Engineer: The target is a cysteine hydrolase family protein from Kordiimonas: MEIALLIIDVQKAMDHPKWGERNNPGAEEVMKRMLDRARSENWPVFHIQDCSSDPSSPYRAGQPLHDFKDEVKPTGGETIIQKTTGNAFYETELDTVLKAKQISKLVVMGVHTQHCVRATVEAAIENGYETSVLADAVVATAMNGMSADNVQEQILTKFEEMNVKINYLSDFII

The starting binder is this nanobody, numbered sequentially along its chain: QVQLQESGGGLVQPGGSLRLSCAASGTIISENNMGWYRQAPGKERELVASILIDGFTVYAESVEGRFTISRDNVKNTLYLQMNSLKPEDTAMYYCRDGIYNSWGQGTQVTVSS

Structure prediction before any mutation:
């Protein structure tokens, strides 16, 4: 019964100006430190790579913005899962690989809290995974007249209502 | 423009074997997660087997021990060896390229007595 780190869509594309205002300006450093910790504890690490079918998206394959950000660059032995929707479980290998590796608990970080993170967390719960979200390592954007911080708070509250545990880097760094 | 062409489907009796092939162009299969999915009438498309970038293979529980996924990186071709076929394996089988989300046209596998 193992715990895995799930890193959602932390690609150079997330820095593209089209996304607008974001929260958590220190999130990438938190992601790096959490990843370092997970590696030191020999947790399985899953990198979710968004591969948009929209030819105008910075998340489309075949150009530099599709690459992982340096803070979370995958290493050998870590799993890359490629997705085209907000839900990393939908028509991907994620559930099958997690089960093959006997993983029952996920710690989630990445982008964007209100989109791909939310959709993937909801699917993780539906598929029976004990799920926690690293609040200082998920990034929201402003939307619907709400600031990025307010969007983040709203989504994290929804996660708590679903029995998703809200963690911080300080819960893992001793 | 990624193109995936499946072949090798057909009608077989229960207990029989088939080998599916997926010839790929416009993508390098060793740089992608490459998978076989299937869809039976009235059901959702489901993962059958995948070979990940690092060579790790995964199988749906229903086919584990009977099916083997492999790839030939020189021919840029994905394979699925299907042994001990059962009627519930009847479906259209699709090859999928994860990074470009490309799907082949499918090849029909029908297992019937």
């Amino acid at each position: 019964m193992e715990i895995a780190l799930l890193i959602i869509d932390v690609q150079k594309a997330m820095d593209h100006p089209k996304w607008g205002e974001r929260n958590n300006p220190g999130a990438e450093e938190v992601m790096k430190r959490m990843l370092d910790r997970a590696r030191s504890e020999n947790w399985p690490v899953f990198h979710i790579q968004d591969c948009s079918s929209d030819p105008s998206s910075p998340y489309r394959a075949g150009q530099p913005l599709h690459d992982f950000k340096d803070e979370v660059k995958p290493t050998g032995g870590e799993t890359i899962i490629q997705k085209t929707t907000g839900n990393a479980f939908y028509e991907t290998e994620l559930d099958t690989v997690l089960k093959a590796k006997q993983i029952s608990k996920l710690v989630v970080m990445g982008v964007h809290t209100q989109h791909c993170v939310r959709a993937t967390v909801e699917a993780a719960i539906e598929n029976g995974y004990e799920t926690s979200v690293l609040a200082d390592a998920v990034v929201a954007t402003a939307m619907n007249g709400m600031s990025a911080d307010n969007v983040q708070e709203q989504i994290l509250t929804k996660f708590e209502e679903m029995n998703v545990k809200i963690n911080y880097l300080s819960d893992f760094i001793i | 423009q990624v193109q995936l062409q499946e072949s090798g489907g057909g009608l077989v009796q229960p207990g029989g074997s088939l080998r599916l092939s997926c010839a790929a162009s416009g993508t390098i299969i060793s740089e992608n997660n490459m998978g076989w999915y299937r869809q039976a009438p009235g059901k959702e498309r489901e993962l059958v087997a995948s070979i990940l970038i690092d060579g790790f293979t995964v199988y749906a529980e229903s086919v584990e021990g009977r099916f083997t996924i492999s790839r030939d990186n020189v021919k840029n071709t994905l394979y699925l060896q299907m042994n001990s076929l059962k009627p519930e394996d009847t479906a259209m089988y699709y090859c999928r390229d994860g990074i470009y989300n490309s799907w082949g046209q499918g090849t029909q596998v029908t297992v019937s007595s």

Analyst: All structures and binding effects here are computed predictions, not measurements.

Engineer: Binder framework residue V58 rests against the target's helical T96 and V97, while N101 in CDR3 hydrogen-bonds to target T84. What is the net effect of V58T with N101E?

Analyst: A large predicted loss in binding. T58 keeps both neighbors and E101 bonds to target S53 instead, but the binder loses its R45 salt bridge to target E91 and its S50 hydrogen bond to target E93. Added polarity at 58 or negative charge at 101 could be responsible.

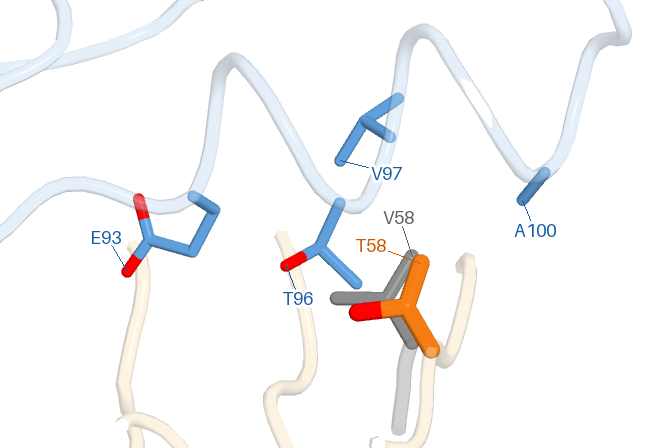
V58T beside target E93, T96, V97 and A100, with the old side chain gray, the new one orange and target residues blue. Throughout, dashed lines are the polar contacts of just the one model drawn; a bond that most other predictions lack is treated as absent in the text.

Engineer: D54 in the binder's CDR2 only grazes target E78. Classify binding after D54N as increased, decreased or unchanged.

Analyst: Increased, in the prediction, so D54N is carried forward. N54 hydrogen-bonds to the backbone of target E78. The amide probably helps by supplying a donor and removing a negative charge beside an acidic residue.

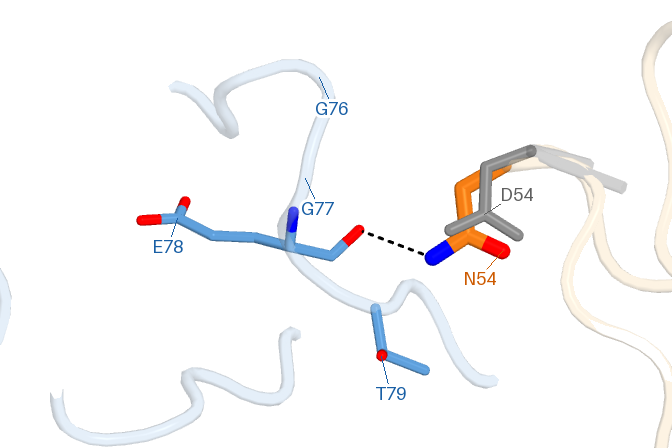
D54N beside target G76, G77, E78 and T79.

Engineer: Binder G98 in CDR3 has marginal contact with target Q82. Tell me if G98S compromises binding.

Analyst: No, predicted binding is about the same, and G98 stays. S98 settles against target Q82 while binder N33 loses its packing there, possibly an even trade.

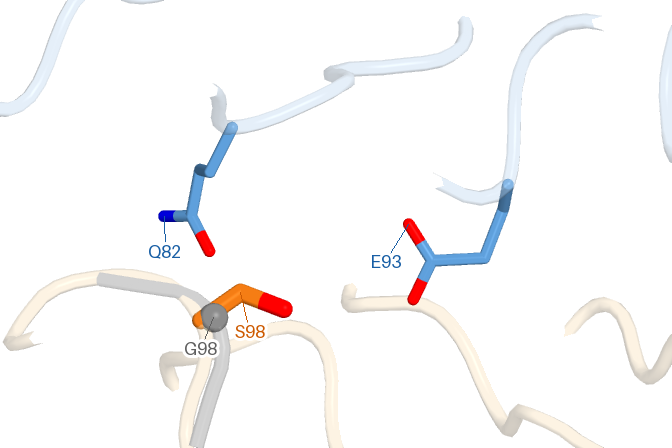
G98S near target Q82 and E93.

Engineer: Binder N32 in CDR1 brushes target Q82, and Y100 in CDR3 lies against target A61. Does N32Y with Y100R hurt or help?

Analyst: It hurts predicted binding and is dropped. Y32 adds no real contact, and R100 leaves target A61, scarcely reaching T84. The binder's R45 salt bridge and I99's contact with target H66 also disappear. These losses may explain the result, though neither replacement is isolated.

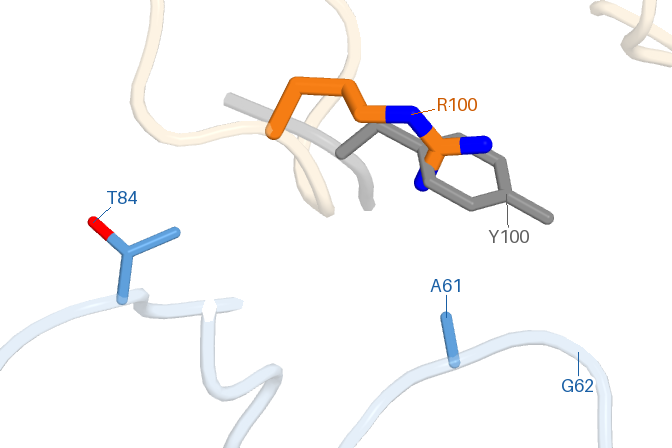
Y100R near target A61, G62 and T84.

Engineer: With binder G98 skimming target Q82 and Y100 against target A61, what does G98K with Y100H do to the interaction?

Analyst: It loosens the modelled interaction, so neither is kept. K98 reaches target Q82 and bonds to the E91 backbone, but binder Y37 and R45 lose their polar links to E91, and H100 hardly meets target A61. Lysine may be displacing better partners.

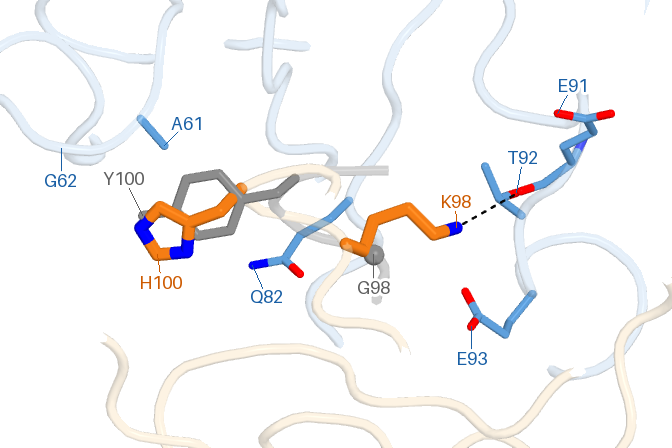
G98K and Y100H among target A61, G62, Q82, E91, T92 and E93.

Engineer: Binder L52 in CDR2 leans on target E93, and G98 still skims target Q82. What is the net effect of L52A with G98L?

Analyst: A large predicted loss, and both are discarded. No reliable binding arrangement emerges, so contacts cannot explain it. Lost packing at 52 and crowding at 98 are both plausible.

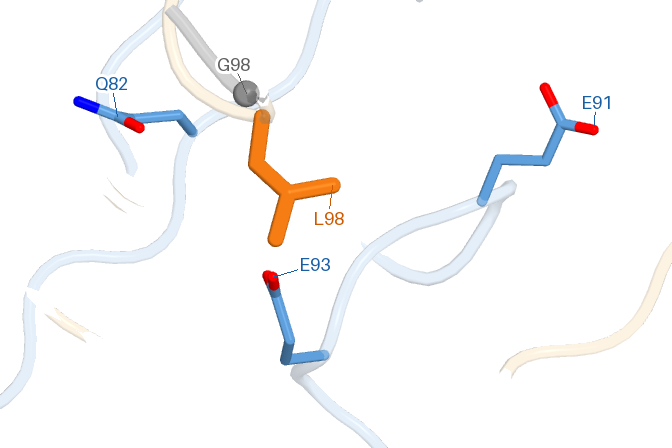
G98L laid onto the earlier design's pose, near target Q82, E91 and E93.

Engineer: Binder I53 in CDR2 contacts target I80. I99 in CDR3 touches target A61 and H66, and its backbone bonds to Q82. How would you classify binding after I53S with I99Y?

Analyst: Predicted to increase, making this the best design so far. S53 only grazes target I80, but Y99 keeps the old contacts, adds packing against target Q49 and Q82, and hydrogen-bonds to H66 and the G62 backbone. Binder N101 also gains a bond to the target's S53. A ring with a polar tip probably suits this partly polar pocket, although the two replacements cannot be credited separately.

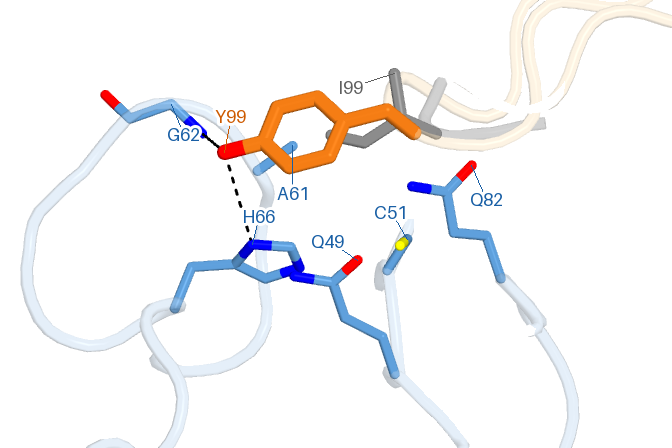
I99Y among target Q49, C51, A61, G62, H66 and Q82.

Engineer: Binder Y99 now occupies that pocket, while G98 lightly touches target C51 and Q82. Does G98E with Y99R compromise binding?

Analyst: Yes, severely in the prediction, so neither stays. E98 sits close to the likewise negative target E93, and R99 retains only target Q82. Binder Y37 and W103 lose their packing against target E91. Charge repulsion and lost pocket contacts likely both matter.

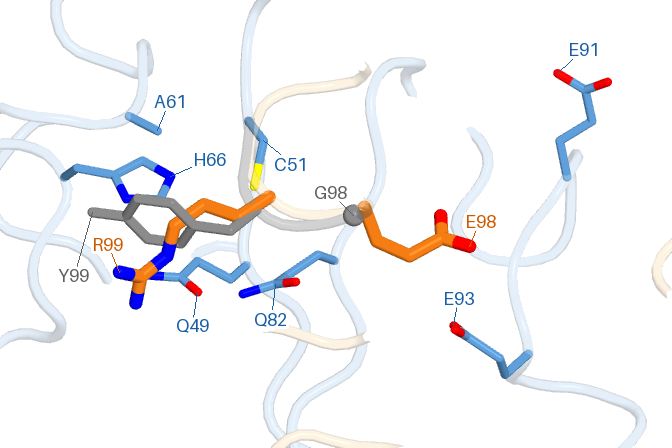
Y99R and G98E with target Q49, A61, H66, Q82, E91 and E93.

Engineer: Binder N32 makes only glancing contact with target Q82. Does N32Q hurt or help?

Analyst: Neither, by prediction, and the variant is not adopted. Q32 finds no lasting partner. The binder loses some contacts with target Q82 and Q49, apparently at little cost.

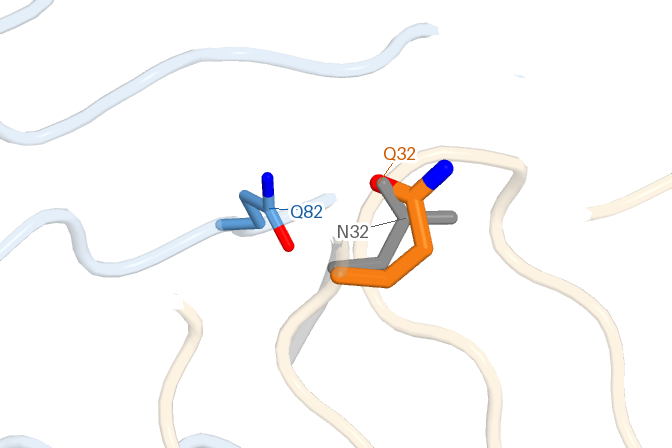
N32Q near target Q82.

Engineer: In the binder's CDR2, S53 just reaches target I80, and Y59 just reaches target T96. What does S53T with Y59K do to the interaction?

Analyst: Nothing notable; the predicted interaction holds, and the design stays as it is. Both new side chains remain at the fringe of the interface, which probably explains the tolerance.

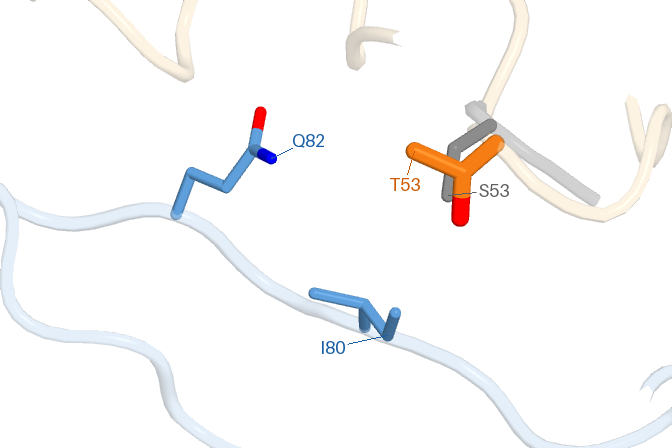
Binder S53T near target I80 and Q82.

Engineer: Binder L52 sits against target E93, and Y100 against target A61. What is the net effect of L52V with Y100V?

Analyst: A large loss in computed binding, so both are dropped. V52 still meets target E93, but V100 has no stable contact, and binder Y99 loses its packing with target Q49 and its bond to H66. Valine's branching near the backbone might distort either loop.

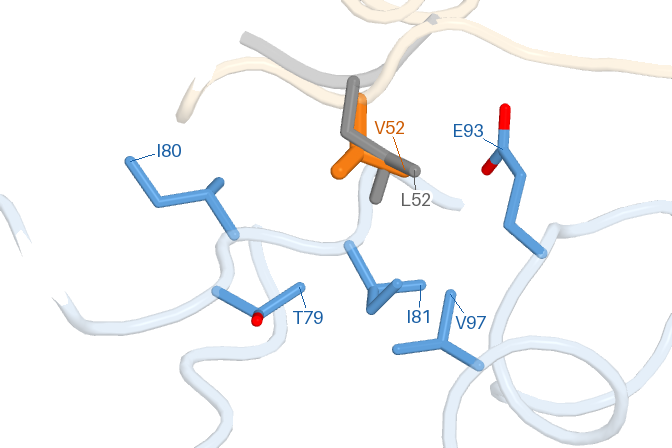
L52V near target T79, I80, I81, E93 and V97.

Engineer: Binder V58 now nestles against target E93, T96 and V97. Classify the effect of V58Q alone.

Analyst: Predicted binding is greatly decreased, so V58 stays. The variant has no dependable placement on the target. A compact nonpolar side chain likely fits this helical surface best, which also agrees with the loss in the variant containing V58T.

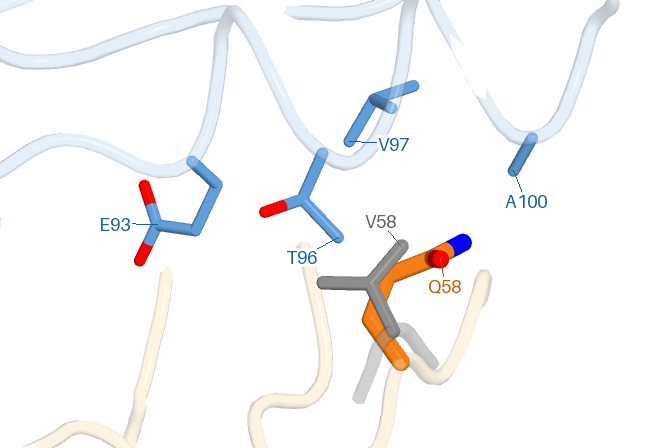
V58Q with target E93, T96, V97 and A100.

Engineer: Binder S30 in CDR1 has no consistent target contact. Tell me if S30N compromises binding.

Analyst: No, binding is expected to remain about the same, and S30 is retained. N30 also lacks a steady partner, so the swap probably has little to act on.

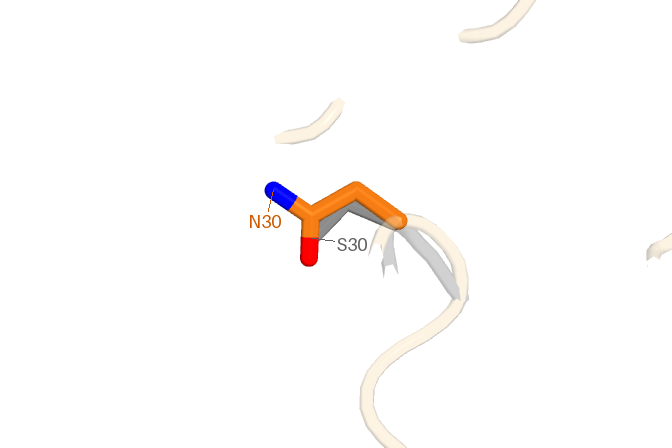
S30N, with no target residue close enough to draw.

Engineer: Binder Y99 contacts target Q49, A61, G62, H66 and Q82, and Y100 adjoins target A61. Does Y99W with Y100A hurt or help?

Analyst: Neither, as modelled, so both tyrosines stay. W99 lies against target A61 and G62 and keeps its backbone bond to Q82, while binder A100 makes no persistent contact. Another aromatic ring seems able to serve at 99, and Y100 is dispensable at least in this pairing.

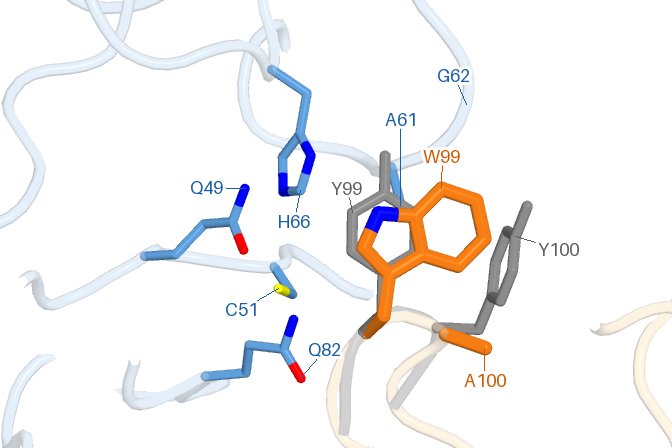
Y99W and Y100A among target Q49, C51, A61, G62, H66 and Q82.

Engineer: Binder N54 bonds to the target's E78 backbone, and Y100 rests on target A61. What does N54D with Y100G do to the interaction?

Analyst: It is predicted to loosen it, and neither is kept. D54 loses the hydrogen bond and G100 loses hold of the target. Undoing the earlier gain at 54 likely contributes, and glycine may make CDR3 too flexible.

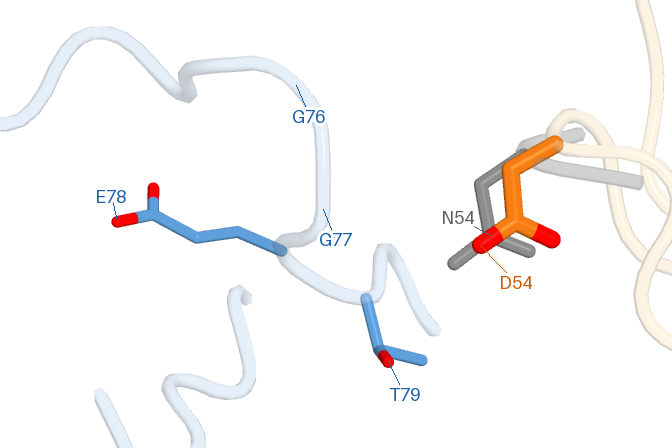
N54D beside target G76, G77, E78 and T79.

Engineer: In the binder's CDR1, I29 has no regular target contact and N32 brushes target Q82. What is the net effect of I29S with N32Q?

Analyst: A net gain in predicted binding, and both are kept. S29 still has no steady partner and Q32 only brushes target Q82. The backbone of binder E31 gains a bond to Q82, while Y99 loses its bond to target H66. Since N32Q alone is neutral, I29S seems to matter, by itself or with Q32. It may shift the loop, but its own contacts offer no explanation.

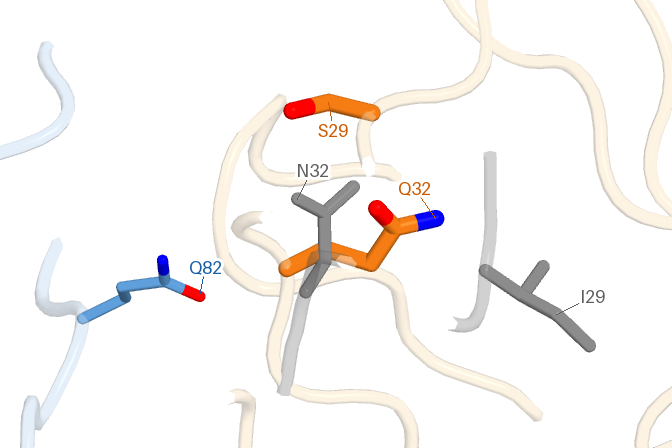
N32Q and I29S with target Q82.

Engineer: Which design is best overall?

Analyst: The one carrying I29S, N32Q, I53S, D54N and I99Y, predicted to bind far better than the start, with a confidently modelled interface: QVQLQESGGGLVQPGGSLRLSCAASGTISSEQNMGWYRQAPGKERELVASILSNGFTVYAESVEGRFTISRDNVKNTLYLQMNSLKPEDTAMYYCRDGYYNSWGQGTQVTVSS

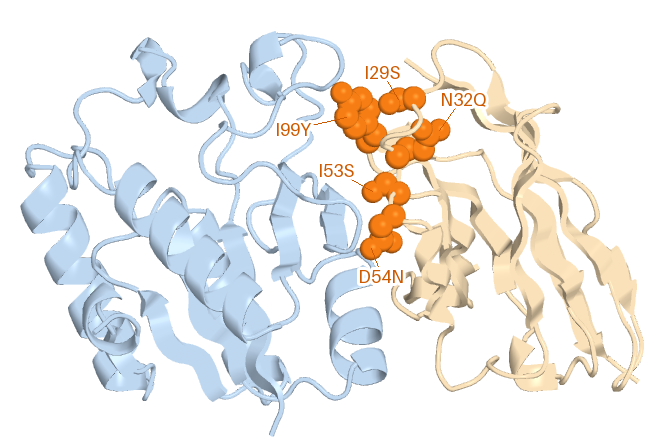
The final complex, with the target pale blue, the binder pale orange and side chains that differ from the start as orange spheres.

Engineer: What does this target want from a binder?

Analyst: The predictions favor a neutral hydrogen-bond donor at binder position 54 for the target's E78 backbone, a compact nonpolar residue at 58 for target T96 and V97, and an aromatic ring at 99 for the pocket around target A61 and H66. They also favor serine at 29 paired with glutamine at 32, and accept a small polar residue at 53.

The favored designs keep binder Y37, R45, R96 and W103 around target E91, binder L47, S50 and L52 against target E93, and binder N33 bonded to the target strand at I80 and Q82.

The predictions argue most directly against aspartate at binder position 54 and glutamine at 58. From paired replacements only, they also discourage threonine at 58, shortening L52, anything larger than serine at 98, arginine at 99 and glutamate at 101. Tyrosine is the safest choice at 100, although alanine is tolerated beside W99.